Student: How does a binder grip a helix where small and hydrophobic residues lie among glutamates, whose charges are costly to bury? That is the problem on our target, formylmethanofuran dehydrogenase subunit E from Carboxydocella.

Target: MCTELTPWERVVQFHGHVCPGIAAGYRVAMRMLQELGRQYPPGDECIIRAGKRFCGLDALQLLLGATYGKGNLQVEAEDRYHFELSLPGQSLRIELELTPRLAVYEEQWQQLFQEKLSPVKNGRKSEIIAEMVELAQQVMDLEDEEFFLKVETRQE

Starting minibinder: SESLAEVRAELRRVIDAFERYGARTPEGRELARDLMHDYAQGEFDDRERIRRVIRILRRLIERAQQ

Predicted complex (target, then binder):
């Protein structure tokens, strides 16, 4: 137990850093598992359509098994934090949309990243990194009703 | 109000705690190393910036223990 990484830690390890996008993707993946009533990824059973290319897609790949390589993660150019998971064999569809305020967190992280690329002194580099991690934590801490604009599960 | 030396001492203790309890990913371990390196080099000379880092690290420690 204490030596095994949590799903969040696995996502961060896979992605390679902490950011608001990966925090949001993690929450999407966990919410989809909750809507499915499962603790294991649907894997080959599902198709996920995402409305935006961003870091959060790595969490969907790792935790849900919808991957670019298998073709069951499909990315649209809608520029919206919108996601649809389909289980065709069960006629089940889950639709999520996230607050557009997530873009503000991503922009703030990007600004800190740009500052980090500049010469910095007096502990500012490690401080910038800590602030970047904190932004992702703030996305993790948003209440569900603030974070999810839409959560809809349909079975036909 | 706390002196710079007092705030820096608290920062050292919190960095140690973060390394021990909160730095469970490669990125977290790298952050802990970077913080300690900057601390040892005499960086961190602004009390309010130090307090901000302390707050961030404490939140990360708390999250890791959930």
């Amino acid at each position: 137990m204490c030596t095994e990484l949590t799903p969040w830690e696995r996502v961060v390890q896979f992605h390679g850093h902490v950011c608001p996008g990966i925090a949001a993707g993690y929450r999407v993946a966990m919410r989809m598992l909750q809507e499915l009533g499962r603790q294991y990824p649907p894997g080959d059973e599902c198709i996920i359509r995402a409305g935006k290319r961003f870091c959060g897609l790595d969490a969907l790949q790792l935790l849900l098994g919808a991957t670019y390589g298998k073709g069951n993660l499909q990315v649209e150019a809608e520029d919206r934090y919108h996601f649809e998971l389909s289980l065709p064999g069960q006629s089940l569809r889950i639709e999520l949309e996230l607050t557009p305020r997530l873009a503000v967190y991503e922009e703030q992280w990007q600004q800190l990243f740009q500052e980090k690329l500049s010469p910095v002194k007096n502990g500012r580099k490690s401080e910038i990194i800590a602030e970047m991690v904190e932004l992702a934590q703030q996305v993790m801490d948003l209440e569900d009703e603030e974070f999810f604009l839409k959560v809809e599960t349909r079975q036909e | 109000s706390e002196s710079l030396a007092e705030v820096r001492a608290e920062l050292r203790r919190v960095i140690d705690a973060f390394e021990r309890y909160g730095a469970r990913t490669p990125e977290g371990r790298e952050l802990a190393r970077d913080l300690m390196h900057d601390y040892a080099q005499g960086e961190f000379d602004d009390r309010e910036r130090i307090r901000r880092v302390i707050r961030i690290l404490r939140r990360l420690i708390e999250r890791a223990q959930q």

Tutor: Each candidate changes the template, our best binder so far, and is compared with it. All structures and binding effects here come from computational prediction, not laboratory measurement.

Student: Binder Glu27 touches target His17 and hydrogen-bonds to Val18's backbone; binder Ile56 rests on target Ala130, Glu131 and Glu134. Does leucine in place of Glu27, with valine in place of Ile56, weaken binding?

Tutor: Yes, in the prediction it does. No reliable pose emerges, so a lost hydrogen bond and thinner packing are only possible explanations.

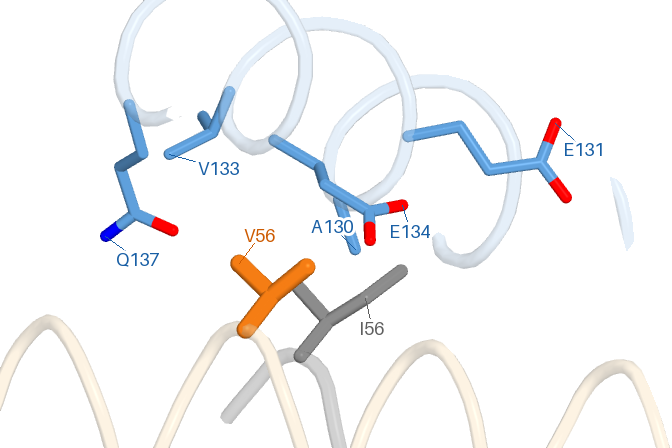
Valine in place of Ile56 near target Ala130, Glu131 and Glu134, with the old side chain gray, the new orange and target residues blue. Throughout, dashed lines are the polar contacts of just the one model drawn; the text counts only contacts that most of the models share.

Student: In the binder's loop, Glu43 hydrogen-bonds to the backbone of target Asn122 and Gly123, and Asp45 grazes that asparagine. Does threonine in place of both, with leucine in place of Ile56, improve or worsen binding?

Tutor: It greatly worsens predicted binding. The binder has no dependable placement, leaving the cause unclear.

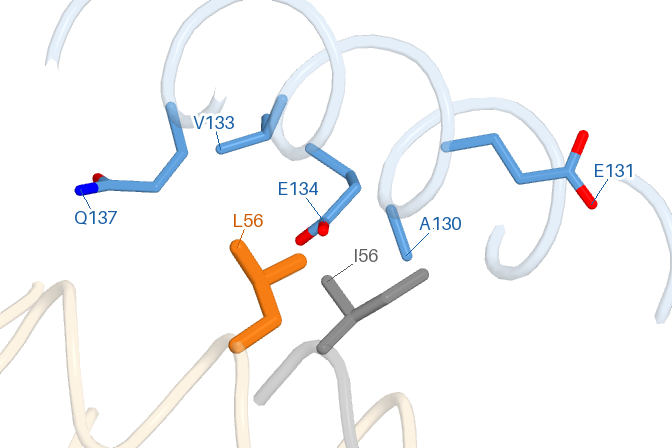
Leucine in place of Ile56, near target Ala130, Glu131 and Glu134.

Student: Binder Pro26 meets target Gln13, and binder Leu60 meets target Val133. Is glutamine in place of Pro26, with phenylalanine in place of Leu60, harmful or helpful?

Tutor: Harmful, as modelled. The phenylalanine keeps the Val133 contact, but the glutamine finds no steady partner. Losing proline's packing or rigidity may be the cost.

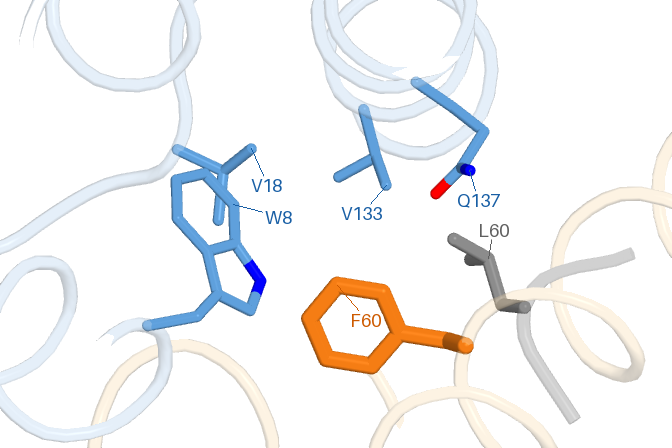
Phenylalanine in place of Leu60, near target Val133 and Gln137.

Student: Binder Arg33 has no steady contact, while Val53 lies against target Glu127. Would alanine in place of Arg33, threonine in place of Val53 and phenylalanine in place of Leu60 make a stronger or weaker candidate?

Tutor: Much stronger, the prediction suggests, and this becomes the template. Binder Phe60 spans target Val133 and Glu134, the threonine only brushes Glu127, and the alanine has no partner. Binder Phe44 gains packing against target Glu127, and binder Arg63 a salt bridge to Glu134, while contacts with target Glu9 and His17 are lost. The ring may seat the binder better, but it also appeared in a losing candidate, so credit belongs to the combination.

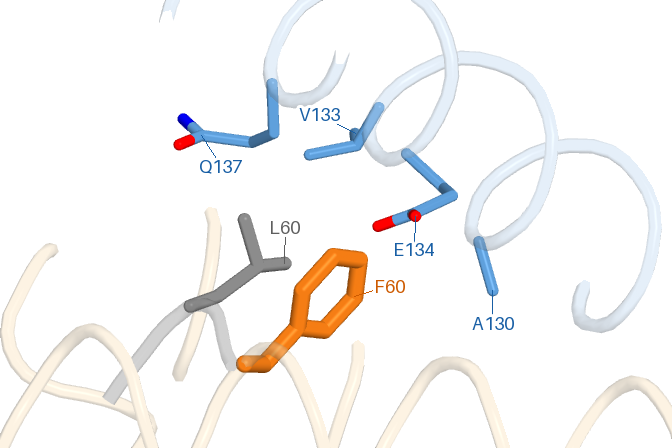
Phenylalanine in place of Leu60, near target Val133, Glu134 and Gln137.

Student: Binder Asp45 and Arg49 now form salt bridges with target Lys121 and Glu127, respectively. I'm curious whether phenylalanine in place of Asp45, with lysine in place of Arg49, holds the target more firmly.

Tutor: No, far less firmly by prediction, with no trustworthy pose. Phenylalanine cannot form a salt bridge, and lysine may not reproduce arginine's reach.

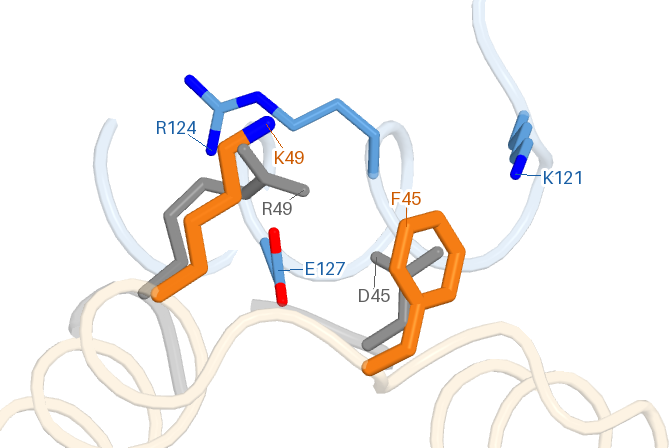
Lysine in place of Arg49 and phenylalanine in place of Asp45, laid onto the earlier pose near target Lys121, Arg124 and Glu127.

Student: Binder Glu43 touches target Gly123; binder Arg52 pairs with target Glu131, and binder Arg59 with target Glu134 and Asp141. Do serine in place of Glu43, tyrosine in place of Arg52 and asparagine in place of Arg59 weaken binding?

Tutor: Yes, predicted binding drops sharply. The tyrosine still leans on Glu131, but the other two hardly reach the target. Losing both arginines' salt bridges plausibly hurts on this acidic face.

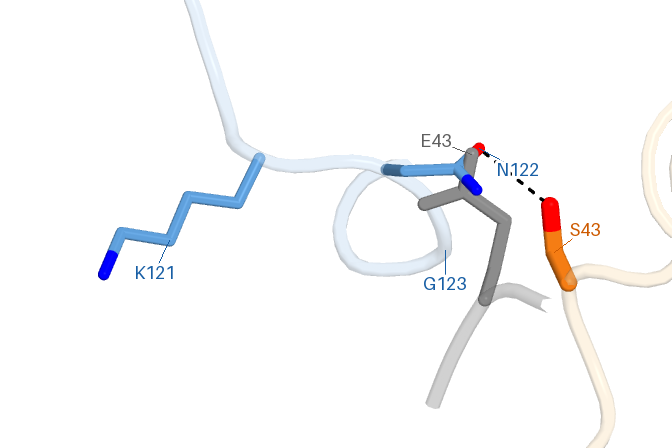
Serine in place of Glu43, near target Asn122 and Gly123.

Student: Neither Ala17 in binder helix 1 nor Glu30 in helix 2 steadily touches the target. Can you tell me whether aspartate in place of Ala17, with glutamine in place of Glu30, improves or worsens binding?

Tutor: It improves computed binding, and both changes join the template. Neither new residue makes a steady contact, though binder Phe60 now also reaches target Gln137. The contacts don't explain how that comes about.

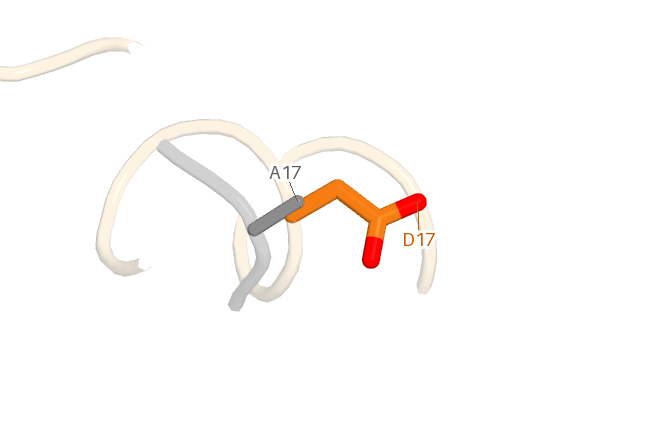
Aspartate in place of Ala17, with no target residue close enough to draw.

Student: Binder Glu27 skims target Val12 and Val18, and binder Thr53 skims target Glu127. Binder Asp38 sits against target Asn122 and Gly123, hydrogen-bonding to Ser126. Are aspartate in place of Glu27, glutamine in place of Asp38 and asparagine in place of Thr53 harmful or helpful?

Tutor: Very harmful in the model, which finds no convincing pose. The longer glutamine might spoil the Ser126 bond, though any of the three could be responsible.

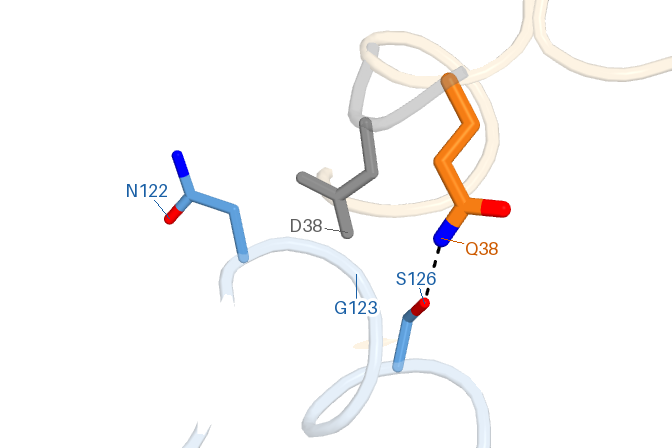
Glutamine in place of Asp38, near target Asn122, Gly123 and Ser126.

Student: In this template, Asp45 has no steady partner and Arg59 pairs with target Glu134. Would glutamate in place of Asp45, with tryptophan in place of Arg59, make a stronger or weaker candidate?

Tutor: Weaker, by prediction. The glutamate stays unengaged, while the tryptophan meets target Trp8, Gln137, Met140 and Asp141, hydrogen-bonding to the last. But the pose shifts, and binder Leu31 and Leu35 lose their packing. The new contacts apparently fail to repay what is lost.

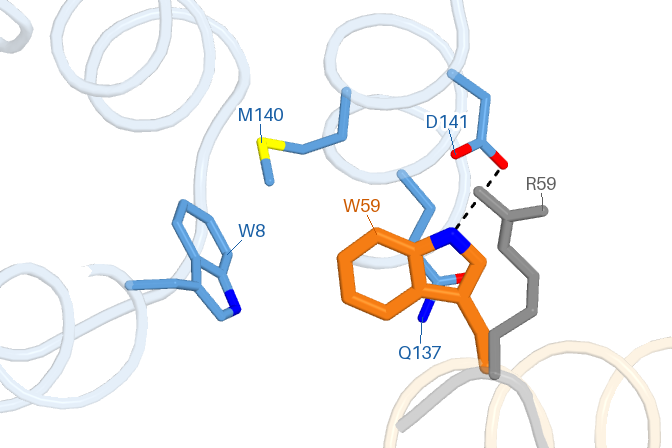
Tryptophan in place of Arg59, near target Trp8, Gln137, Met140 and Asp141, with the old binder laid onto the new pose.

Student: Binder Leu35 and Asp38 both touch target Ser126; binder Arg63 pairs with target Glu134 and Asp141. I wonder whether phenylalanine in place of Leu35, glutamate in place of Asp38 and methionine in place of Arg63 give a firmer hold.

Tutor: No, a much looser one is expected. In a shifted pose, the phenylalanine meets target Ile129 and Ala130, the glutamate touches Ser126 without a hydrogen bond, and the methionine reaches target Trp8, Gln137 and Met140. Hydrophobic contact seems a poor exchange for those polar bonds.

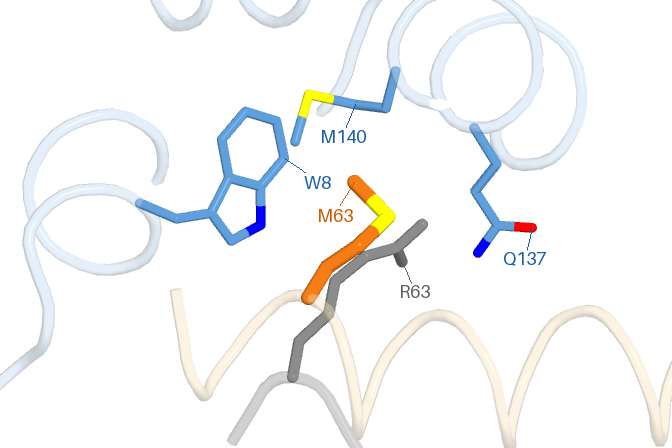
Methionine in place of Arg63, near target Trp8, Gln137 and Met140, with the old binder laid onto the new pose.

Student: Binder Ile56 still covers target Ala130, Glu131 and Glu134. Do phenylalanine in place of Leu35, leucine in place of Ile56 and glutamate in place of Arg63 weaken binding?

Tutor: Yes, severely, according to a prediction that yields no reliable pose. The new glutamate could repel the target acids that arginine paired with, and the other changes could upset packing.

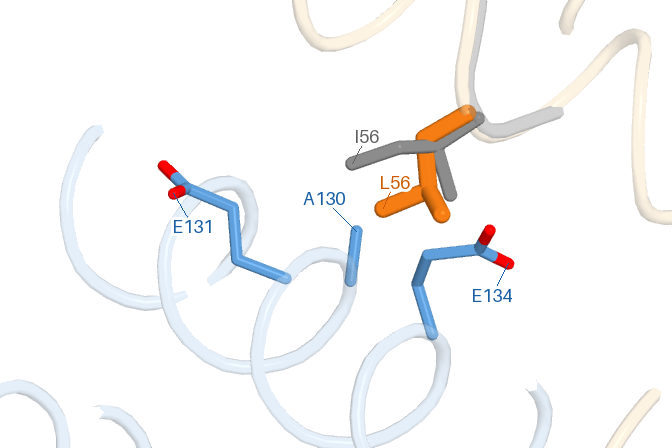
Leucine in place of Ile56, laid onto the earlier pose near target Ala130, Glu131 and Glu134.

Student: Binder Phe44 lies over target Gly123 and Glu127. Does leucine in place of Phe44, with arginine in place of Glu27 and aspartate in place of Leu35, improve or worsen binding?

Tutor: It worsens modelled binding greatly, and the binder sits differently. The leucine keeps the ring's partners, the arginine meets target Gln13, and the aspartate pairs with target Lys116 while touching Ile129. A charge beside that hydrophobic residue may disfavor the original seating.

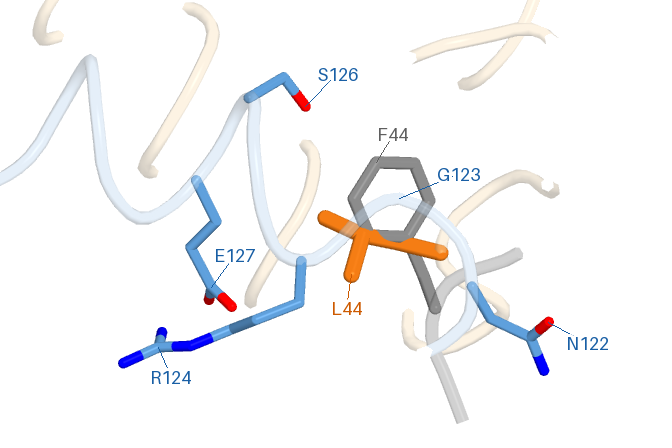
Leucine in place of Phe44, near target Gly123, Ser126 and Glu127.

Student: Binder Leu31 rests on target Ile129 and Ala130, and binder Arg49 on target Arg124 and Glu127. Are tyrosine in place of Leu31, glutamine in place of Arg49 and arginine in place of Ile56 harmful or helpful?

Tutor: Strongly harmful, as computed, with no credible placement. Both nonpolar residues around target Ala130 become larger and more polar, which may crowd that patch.

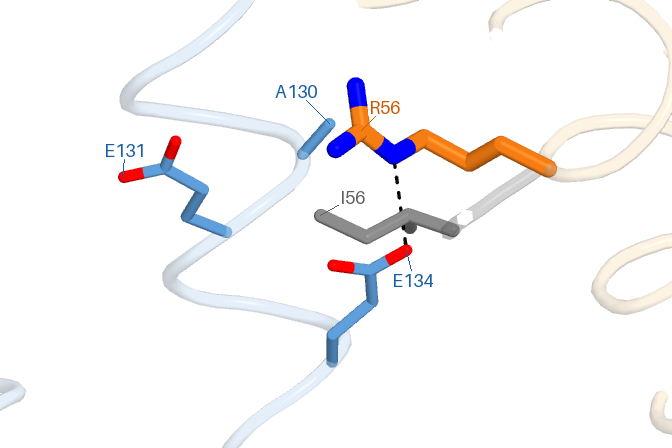
Arginine in place of Ile56, near target Ala130, Glu131 and Glu134.

Student: Binder Glu43 hydrogen-bonds to the backbone of target Gly123. Would serine in place of Glu43, with glutamine in place of both Leu35 and Arg49, make a stronger or weaker candidate?

Tutor: Far weaker in prediction, and the pose is uncertain. Serine may be too short for that bond, and the glutamines may pack less well.

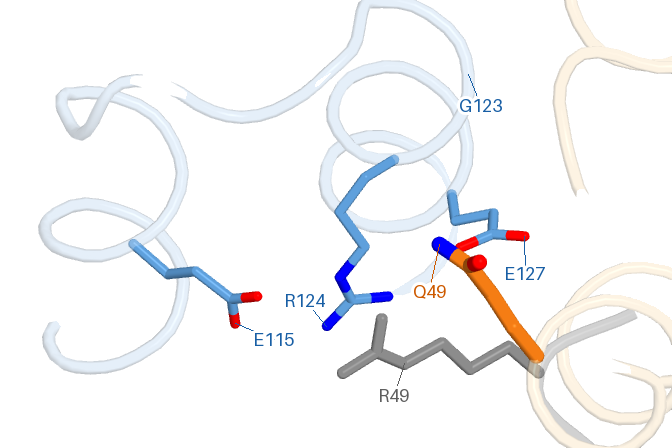
Glutamine in place of Arg49, laid onto the earlier pose near target Arg124 and Glu127.

Student: Binder Asp34 and Thr53 just brush target Ser126 and Glu127, respectively. I'm curious whether histidine in place of Asp34, asparagine in place of Phe44 and serine in place of Thr53 leave the target bound more firmly.

Tutor: No, much less firmly, the model suggests, without settling on a pose. Losing the ring over target Gly123 is a plausible but unisolated cause.

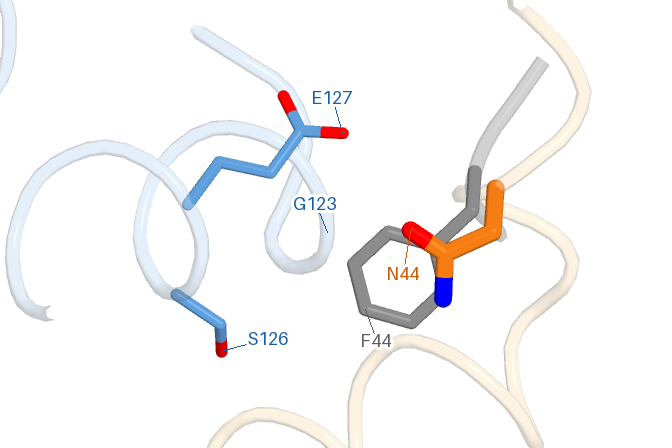
Asparagine in place of Phe44, laid onto the earlier pose near target Gly123, Ser126 and Glu127.

Student: Binder Glu27 only grazes the target, and binder Arg47 has no steady contact. Does valine in place of Glu27, with proline in place of Arg47, weaken binding?

Tutor: Yes, it is predicted to. The valine meets target Val12 and the proline has no partner, but binder Arg52 loses packing against target Glu131. Proline may disturb helix 3, which carries that arginine.

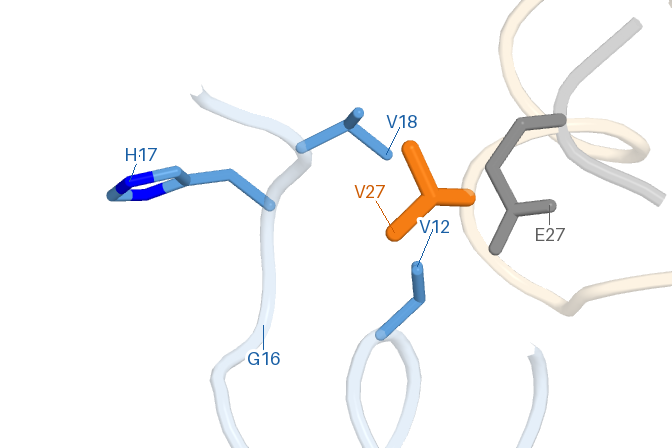
Valine in place of Glu27, near target Val12 and Val18.

Student: Binder Glu62 also lacks a steady contact. Does alanine in place of Glu62, with valine in place of Glu27 and leucine in place of Glu43, improve or worsen binding?

Tutor: It worsens predicted binding. The valine reaches target Val12, Gly16 and His17, and the leucine touches target Gly123 without a hydrogen bond. The pose shifts, drawing binder Asp38 off target Asn122 and Gly123, which may outweigh the gains.

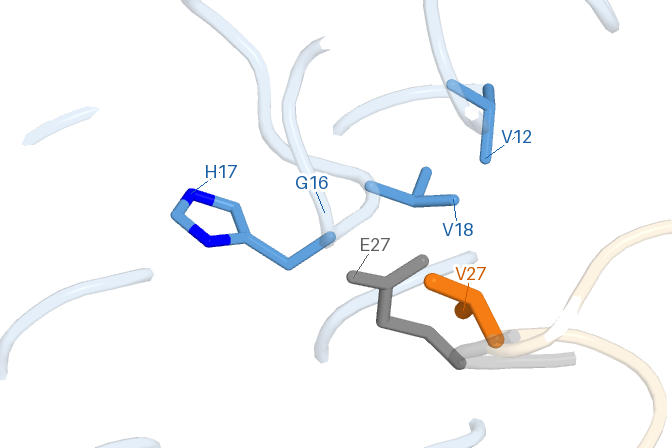
Valine in place of Glu27, near target Val12, Gly16 and His17, with the old binder laid onto the new pose.

Student: Binder Leu31 covers target Ile129 and Ala130, and binder Phe44 covers target Gly123 and Glu127. Is isoleucine in place of Leu31, with tyrosine in place of Phe44, harmful or helpful?

Tutor: Very harmful, as modelled. The isoleucine only skims target Ile129 and Val133. The tyrosine hydrogen-bonds to target Ser126, but the pose shifts and binder Glu43 lets go of Gly123. Even conservative changes seem able to upset this fit.

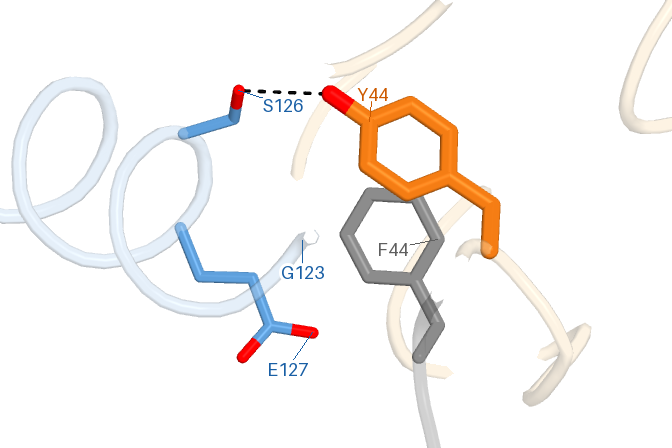
Tyrosine in place of Phe44, near target Gly123, Ser126 and Glu127.

Student: Which design comes out best overall?

Tutor: The template carrying Asp17, Gln30, Ala33, Thr53 and Phe60. It is predicted to bind far better than the start, with a confidently modelled interface.

Final binder: SESLAEVRAELRRVIDDFERYGARTPEGRQLAADLMHDYAQGEFDDRERIRRTIRILRRFIERAQQ

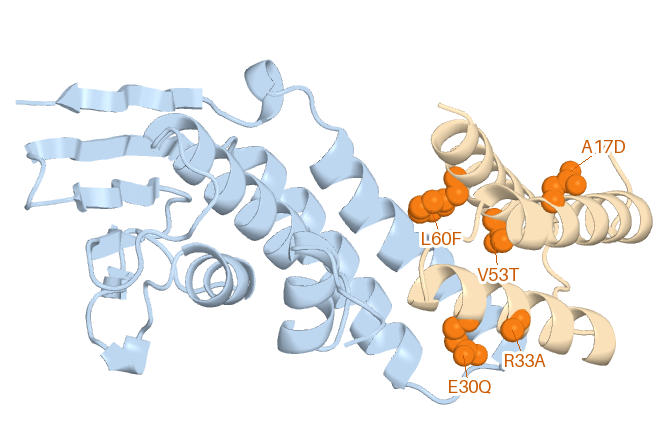
The whole final complex, target pale blue and binder pale orange, with side chains that differ from the start as orange spheres.

Student: So what does this target want from a binder?

Tutor: The predictions favor closely fitted nonpolar side chains along the target helix from Gly123 to Gln137: binder Leu31, Leu35 and Ile56, with rings at Phe44 and Phe60. At one end, binder acids Asp38 and Glu43 hydrogen-bond to target Ser126 and the Gly123 backbone. Binder Arg52, Arg59 and Arg63 answer the target's Glu131, Glu134 and Asp141, while binder Arg49 lies against target Glu127.

They disfavor candidates that remove those arginines, reshape the nonpolar contacts or make them polar, or gain contacts near the target's N-terminus at the expense of the main helix. Since the changes always come in groups, the pattern is better supported than any single residue's role.